# Substitutions in a minibinder against a head-tail adaptor protein

The target was the head-tail adaptor protein from Rhizobiaceae.

Target sequence: MRAGTLNRVIAVERLTTMLNENRTPVSAWTNIATLRAEVLQHAVDEAEADNGERDTDSITFRTRFFTGLTTADRIRFMDRLYNVKGFTEIGIRFGLEIRAVAA

Starting binder sequence: SEFERVLAVLEALNEFERGMDGAEHRVEQAIERLEAKDPGSPRAKRLRRILDRMEAFSRRVDAVFKLVYERDVEAKEELEAEEANQ

Computed backbone of the complex, before any changes:
Amino acid sequence: MRAGTLNRVIAVERLTTMLNENRTPVSAWTNIATLRAEVLQHAVDEAEADNGERDTDSITFRTRFFTGLTTADRIRFMDRLYNVKGFTEIGIRFGLEIRAVAA
Amino acid sequence: SEFERVLAVLEALNEFERGMDGAEHRVEQAIERLEAKDPGSPRAKRLRRILDRMEAFSRRVDAVFKLVYERDVEAKEELEAEEANQ
């Protein structure tokens, strides 16, 4: 289930360390992939508890299969950032299911 | 093995399609920038035609991926499942 259902775009970003002009290590998020994706599930828990509990925004993407994703990576989707919590191969090299939660 | 070669073909098709996803997105962004400056931009119209061709080609590559997967992966999985149930 891959063809035309990948109708969204996501960016995978990775924290990369480099040196600035003063030779001081600085880290920056860099785009390592721009992928078409399907949103399989998008759960926004607006939490009825207004007593300081944070809203939860979790989302599950399906993408083409690829390797190298880590839980240290993040996803940019519709100008929001989501931390990768886990991912699972779909079938045998068929696709990748990525679970993420808003930063 | 022959199955490992099939998986390598699928991975190559995936790599190609991922590259096309990125390229198509960059063209879409270029169109948006041009249309924001000039809604009737002739350059944006040319890029839309190019994008249509890119997407059509990607759909053909997706069709090949599905055929290889159905023929060489799903058929193998079905045969193995039937043998395990005997």
């Amino acid at each position: 289930m891959r063809a035309g259902t990948l109708n969204r775009v996501i960016a995978v970003e990775r924290l990369t360390t480099m040196l600035n002009e003063n030779r001081t290590p600085v880290s920056a998020w860099t785009n390592i992939a721009t992928l078409r994706a399907e949103v399989l599930q998008h759960a926004v828990d607006e939490a009825e508890a207004d007593n300081g509990e944070r809203d939860t925004d979790s989302i599950t993407f399906r993408t083409r299969f690829f390797t190298g994703l880590t839980t240290a990576d993040r996803i940019r989707f519709m100008d929001r950032l989501y931390n990768v919590k886990g991912f699972t191969e779909i079938g045998i090299r068929f696709g990748l299911e990525i679970r993420a939660v808003a930063a | 093995s022959e199955f490992e070669r099939v998986l390598a073909v699928l991975e190559a098709l995936n790599e190609f399609e991922r590259g096309m996803d990125g390229a198509e997105h960059r063209v879409e962004q270029a169109i948006e920038r041009l249309e924001a400056k000039d809604p009737g931009s002739p350059r944006a119209k040319r890029l839309r035609r190019i994008l249509d061709r890119m997407e059509a080609f990607s759909r053909r590559v997706d069709a090949v991926f599905k055929l290889v997967y159905e023929r060489d992966v799903e058929a193998k999985e079905e045969l193995e499942a039937e043998e395990a149930n005997q």

All structures and outcomes here reflect a prediction model's reading of the interface, and none was measured in a laboratory.

## Charged side chains around target R64

The first variant, R18->E in binder helix 1, gave a predicted loss against the starting design. The arginine had rested against target L35, R64 and F66 and hydrogen-bonded to the backbone of target F65. The variant could not be placed reliably, but a shorter side chain unable to donate that bond plausibly fitted less well.

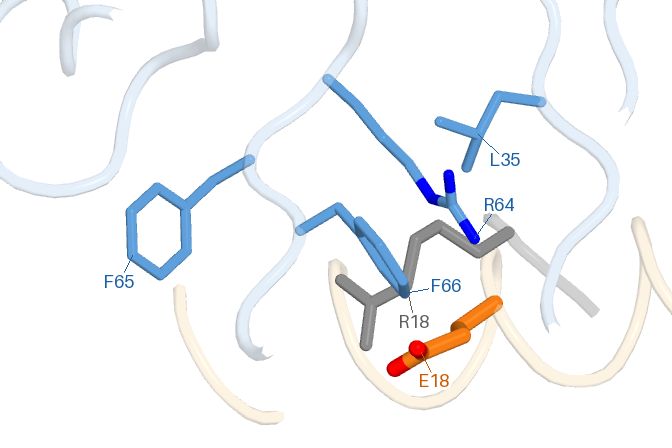
Binder R18->E is shown with the old side chain in gray, the new one in orange, and target L35, R64, F65 and F66 in blue. In every panel, a dashed line is a polar contact in that particular model; some don't hold up in repeat predictions, and the text doesn't count them.

In helix 2, D62->E was predicted to weaken binding. The aspartate had formed a salt bridge with target R64. Because glutamate retains the charge, side-chain length may have mattered, although no dependable model of the complex was available to confirm this.

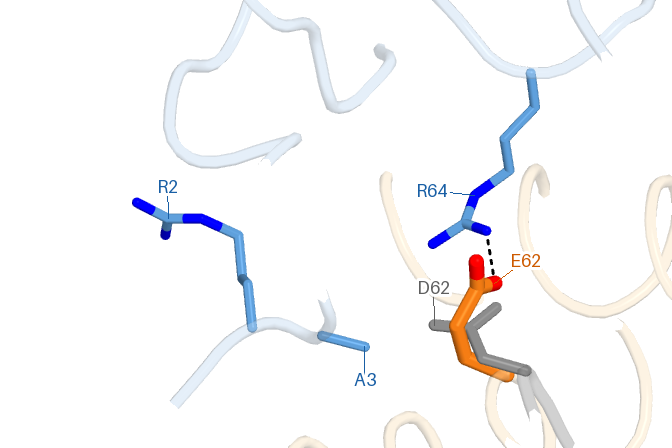
Binder D62->E is shown with target R2, A3 and R64.

The helix 1 substitution E17->L produced a large predicted gain, and this variant became the working design. Leucine gave up salt bridges with target R2 and R64 but still lay against R64, while binder N14 moved its hydrogen bond from the backbone of target R93 to that of target F65. Arginine has a long hydrocarbon stem, and covering it may have been worth more here than pairing with its charge.

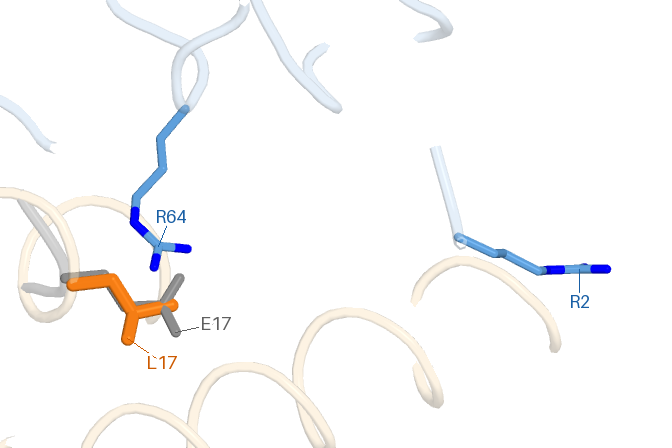
Binder E17->L appears beside target R2 and R64.

## The surfaces at target F94 and R36

Predicted binding was sharply reduced by F65->L in binder helix 2. Both side chains touched target F94. Elsewhere, binder N14 returned to the backbone of target R93 and binder Y69 gained contact with target I92. These shifts did not readily explain the loss, though a flat ring may have matched target F94 better than a branched chain.

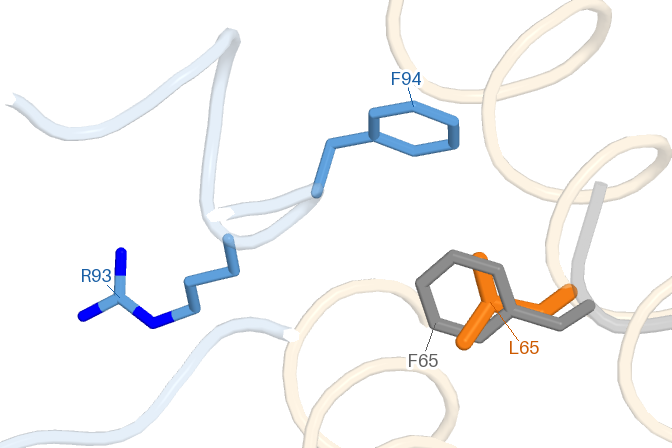
Binder F65->L is drawn with target R93 and F94.

Together, E24->R in helix 1 and E74->D in helix 2 were computed to be unfavorable. A salt bridge from binder E24 to target R36 gave way to two neighboring positive charges, and binder D21 and E55 also lost interactions with R36. Binder D74 gained a salt bridge with target R2, which the disruption around R36 probably outweighed, although neither substitution was tested alone.

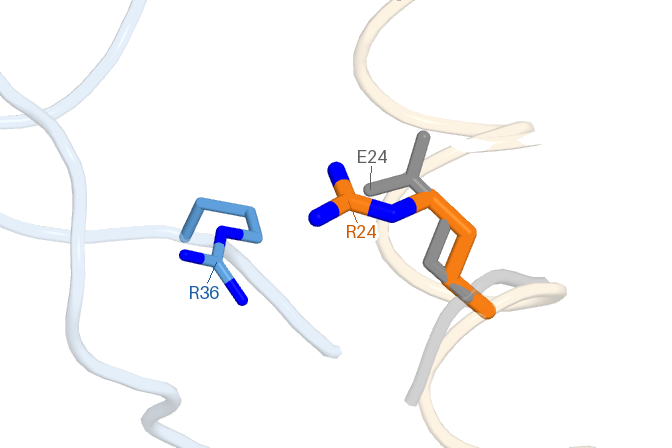
Binder E24->R is shown next to target R36.

A large predicted loss followed the pairing of N14->F in helix 1 with Y69->A in helix 2. The asparagine had hydrogen-bonded to the backbone of target F65, while the tyrosine had bonded to that of target I92 and leaned on target F94. Neither new side chain could form such bonds, but the variant's placement was uncertain and the two effects could not be separated.

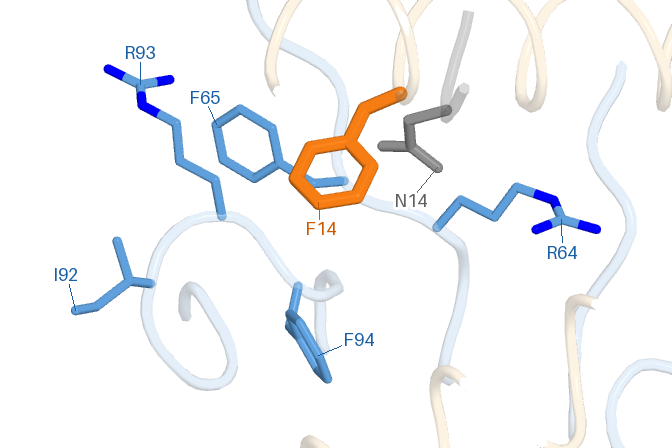
Binder N14->F appears among target R64, F65, I92, R93 and F94.

Two helix 2 substitutions, R59->D and F65->R, were jointly predicted to strengthen binding, and both entered the working design. Position 59, previously without a stable partner, now hydrogen-bonded to the backbone of target A3. Binder R65 kept the contact with target F94, added a bond to its backbone and lay against target R64 despite their like charges. In helix 1, N14 switched to the backbone of target R93, and R18 lost its contacts with target R64 and F65. The new backbone bonds may have offset these costs, but neither substitution could be credited individually.

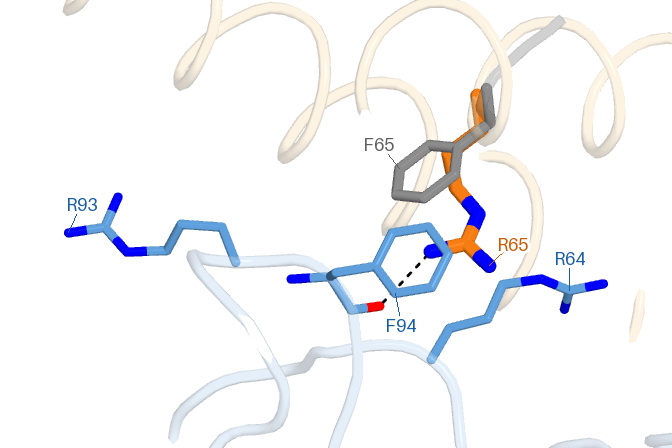
Binder F65->R is drawn with target R64, R93 and F94.

D21->P, in helix 1, was computed to be strongly unfavorable. The aspartate had touched target L35 and R36, hydrogen-bonded to the R36 backbone and paired with target R64. Proline merely rested on target T34 and R36, and binder H25 lost its hold on target V9 and T34. Besides removing polar interactions, proline probably distorted the helix, since it lacks a backbone amide hydrogen.

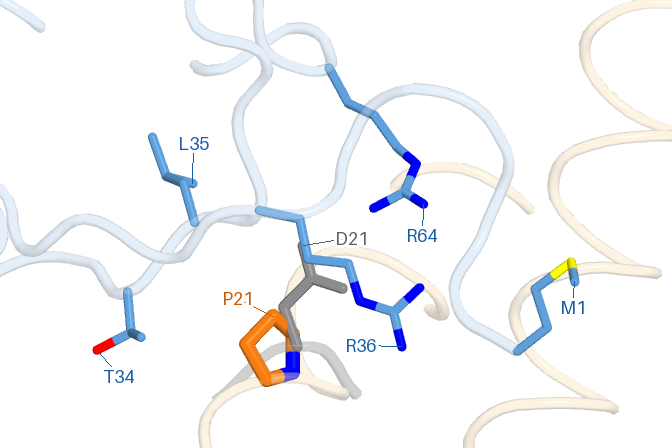
Binder D21->P is shown with target M1, T34, L35, R36 and R64.

## The target loops and adjoining strands

Combining N14->Q and R18->W in helix 1 greatly reduced predicted binding. Glutamine bonded to the backbone of target F65 in place of R93, and binder E11 lost contact with target R93. Tryptophan kept the arginine's contact with target F66 and added target L35 and F65, including a backbone hydrogen bond. The added contacts left the loss unexplained, although release of R93 or the bulk of the new residues may have contributed.

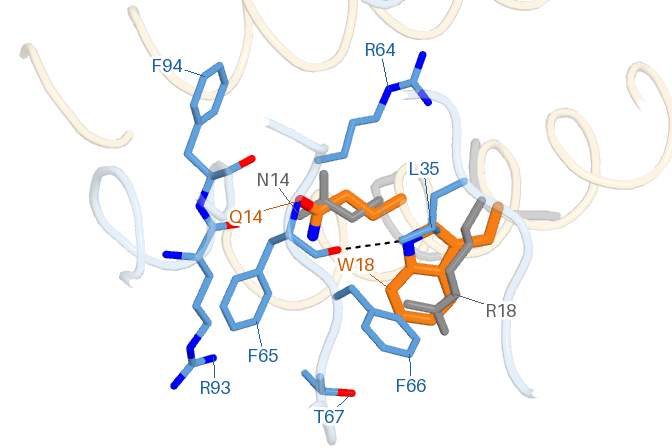
Binder N14->Q and R18->W appear with target residues including L35, F65, F66 and R93.

The helix 2 variant R65->I incurred a large predicted loss. Isoleucine made no lasting contact where arginine had engaged target R64 and F94, and binder K66 also parted from F94. Taken with the earlier leucine variant, this suggested that the position needed a longer side chain with a flat end, as phenylalanine and arginine both have.

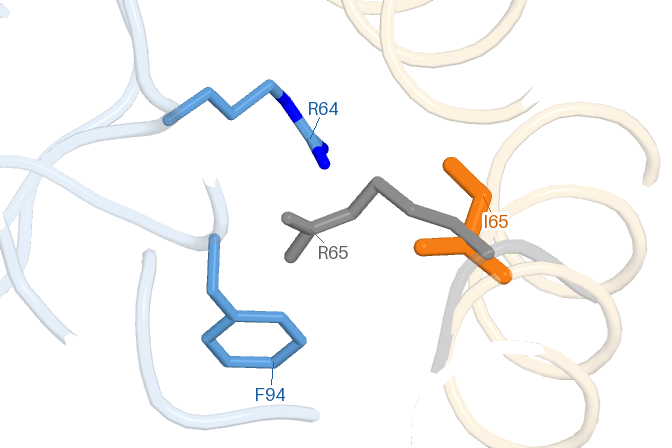
Binder R65->I is shown beside target R64 and F94.

With L7->V in helix 1, predicted binding was essentially unchanged, and leucine was retained. It had touched target I92 and R93, whereas the smaller valine only grazed R93. This contact therefore seemed to contribute little.

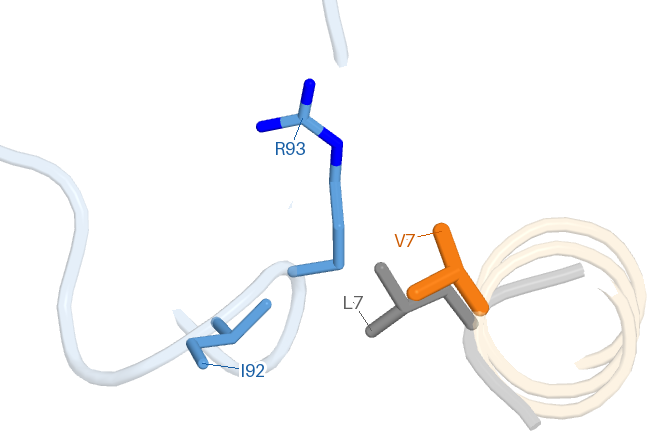
Binder L7->V is drawn with target I92 and R93.

L17->Q in helix 1, made with E77->L in helix 2, was predicted to weaken binding substantially. Glutamine stayed against target R64 and added a hydrogen bond to it, while leucine settled onto target I92, which the glutamate had scarcely reached. The contacts alone did not account for the result. It was consistent with a nonpolar preference at position 17, but an effect of position 77 could not be excluded.

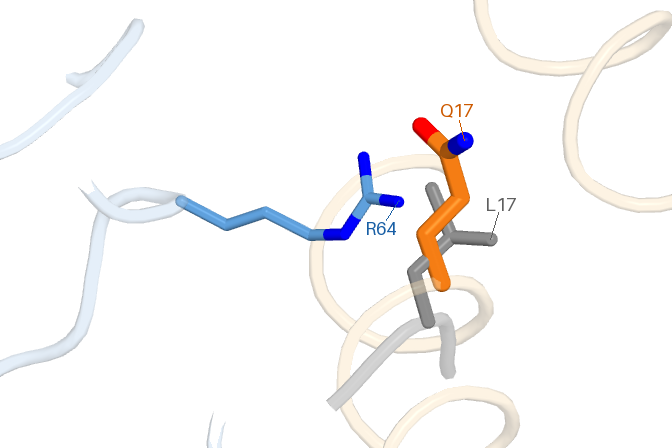
Binder L17->Q appears next to target R64.

Predicted binding was improved by D72->L in helix 2, which was carried into the working design. The aspartate had lacked a consistent partner, whereas leucine lay against target I92. Binder K76 also reached I92, binder L10 met target R93, and binder D59 formed a salt bridge with target R36. Giving the hydrophobic isoleucine a nonpolar neighbor probably helped seat this loop against the binder.

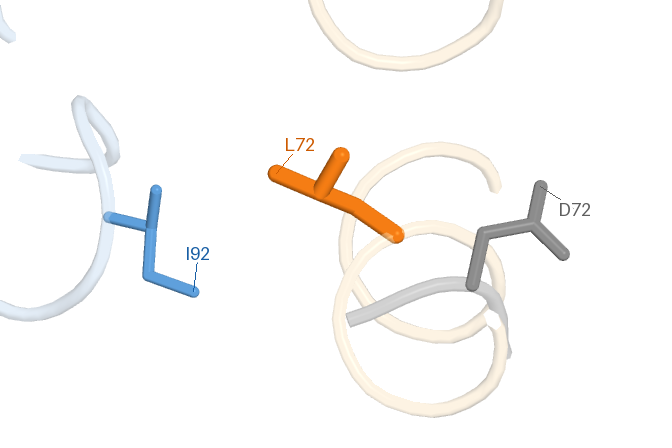
Binder D72->L is shown with target I92.

## Helix 1 opposite target R93

N14->W was computed to be highly unfavorable. Tryptophan lay on target F65 and T67 but abandoned the hydrogen bond to the backbone of target R93. Binder L7 and L10 also lost contact with R93, and binder R65 no longer rested on target F94. This single substitution, in line with both paired variants at the position, suggested that larger side chains fitted poorly in place of asparagine.

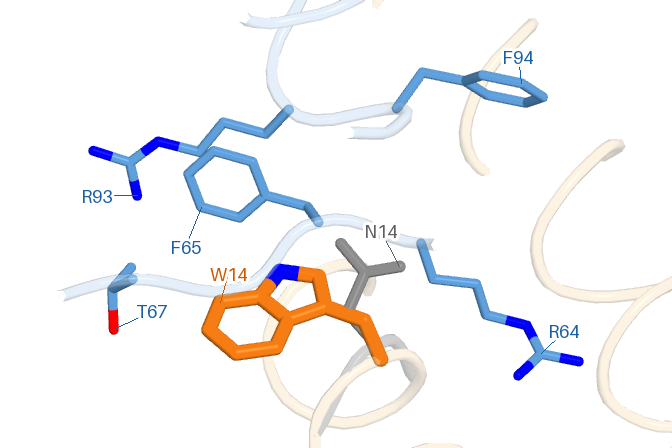
Binder N14->W is drawn among target R64, F65, T67, R93 and F94.

One helical turn away, E11->W left predicted binding about the same and was not adopted. A salt bridge with target R93 was exchanged for ring contacts with target F65 and T67. Either the two interactions were of similar value or neither mattered much.

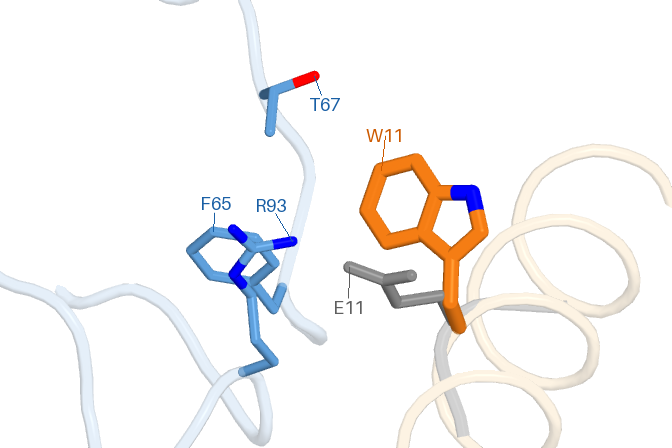
Binder E11->W appears with target F65, T67 and R93.

## Along the face of helix 2

Y69->M resulted in a predicted loss. The tyrosine had lain across target I92 and F94 and hydrogen-bonded to the I92 backbone, while methionine preserved only the contact with F94. Hydrophobicity alone apparently could not replace a rigid ring bearing a hydroxyl group.

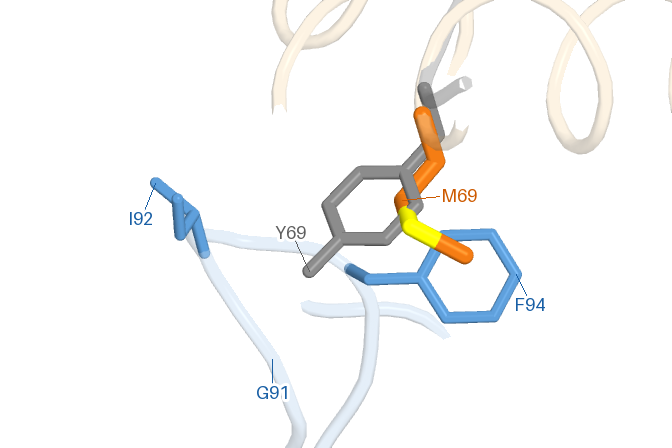
Binder Y69->M is shown with target G91, I92 and F94.

K66->N made no appreciable difference to predicted binding, so the working design kept its lysine. That side chain had rested on target F94, which asparagine only brushed, while binder F3 gained contact with target I92. The lysine contact seemed dispensable or easily compensated.

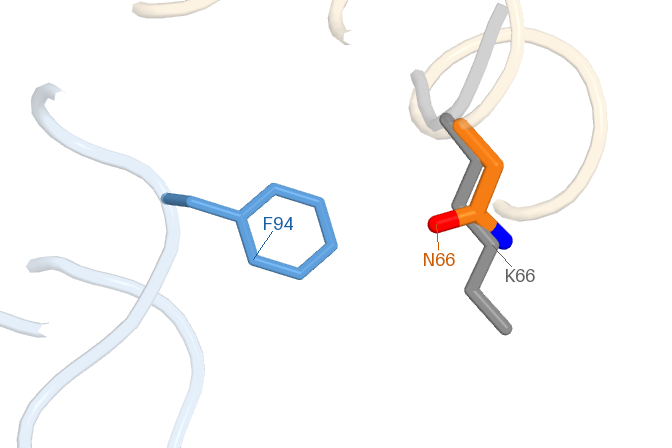
Binder K66->N is drawn beside target F94.

The substitution E55->A was computed to be roughly neutral and was not carried forward. Glutamate had touched target R2, whereas alanine had no persistent contact with the target, implying that little depended on this interaction.

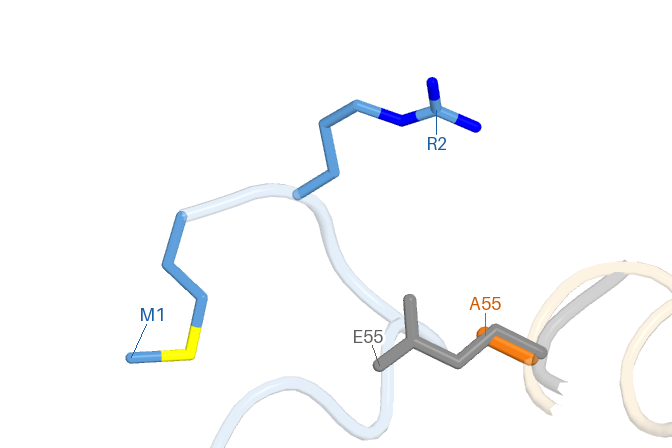
Binder E55->A appears with target M1 and R2.

## The interface as a whole

The best design combined E17->L, R59->D, F65->R and D72->L. It showed a large predicted gain over the start, and its interface was modelled with confidence.

Final binder sequence: SEFERVLAVLEALNEFLRGMDGAEHRVEQAIERLEAKDPGSPRAKRLRRILDRMEAFSDRVDAVRKLVYERLVEAKEELEAEEANQ

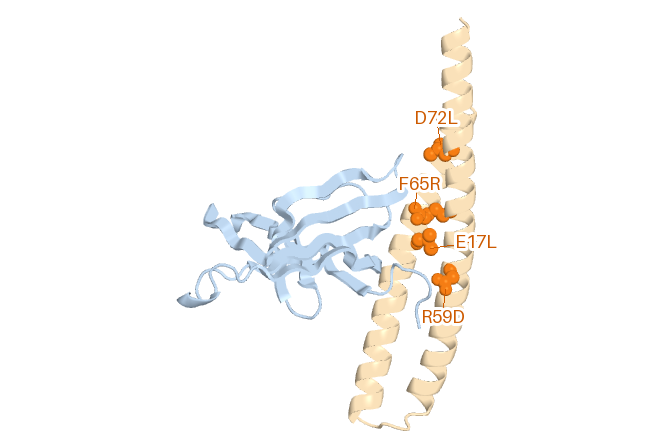
The whole final complex is shown with the target in pale blue, the binder in pale orange, and side chains that differ from the start as orange spheres.

On binder helix 1, the predictions favored a compact asparagine at 14 to bond with the target backbone, a nonpolar leucine at 17 against target R64, arginine at 18 over target L35 and F66, and aspartate at 21 between target R36 and R64. On helix 2, they favored the short acid aspartate at 62 opposite target R64, tyrosine at 69 across target I92 and F94, and leucine at 72 on I92. Position 65 did best with a long, flat-ended side chain against target F94, specifically arginine accompanied by aspartate at 59. Binder positions 7, 11, 55 and 66 each tolerated the one substitution tried.

The predictions disfavored added bulk at binder position 14, an acid at 17 or 18, proline at 21, a longer acid at 62, branched aliphatic residues at 65 and removal of the tyrosine at 69. Less certainly, they disfavored a positive charge at 24 beside target R36. Although this target surface was rich in arginine, the designs predicted to bind best combined selectively placed acids with nonpolar cover for target R64, I92 and F94 and hydrogen bonds to the exposed target backbone.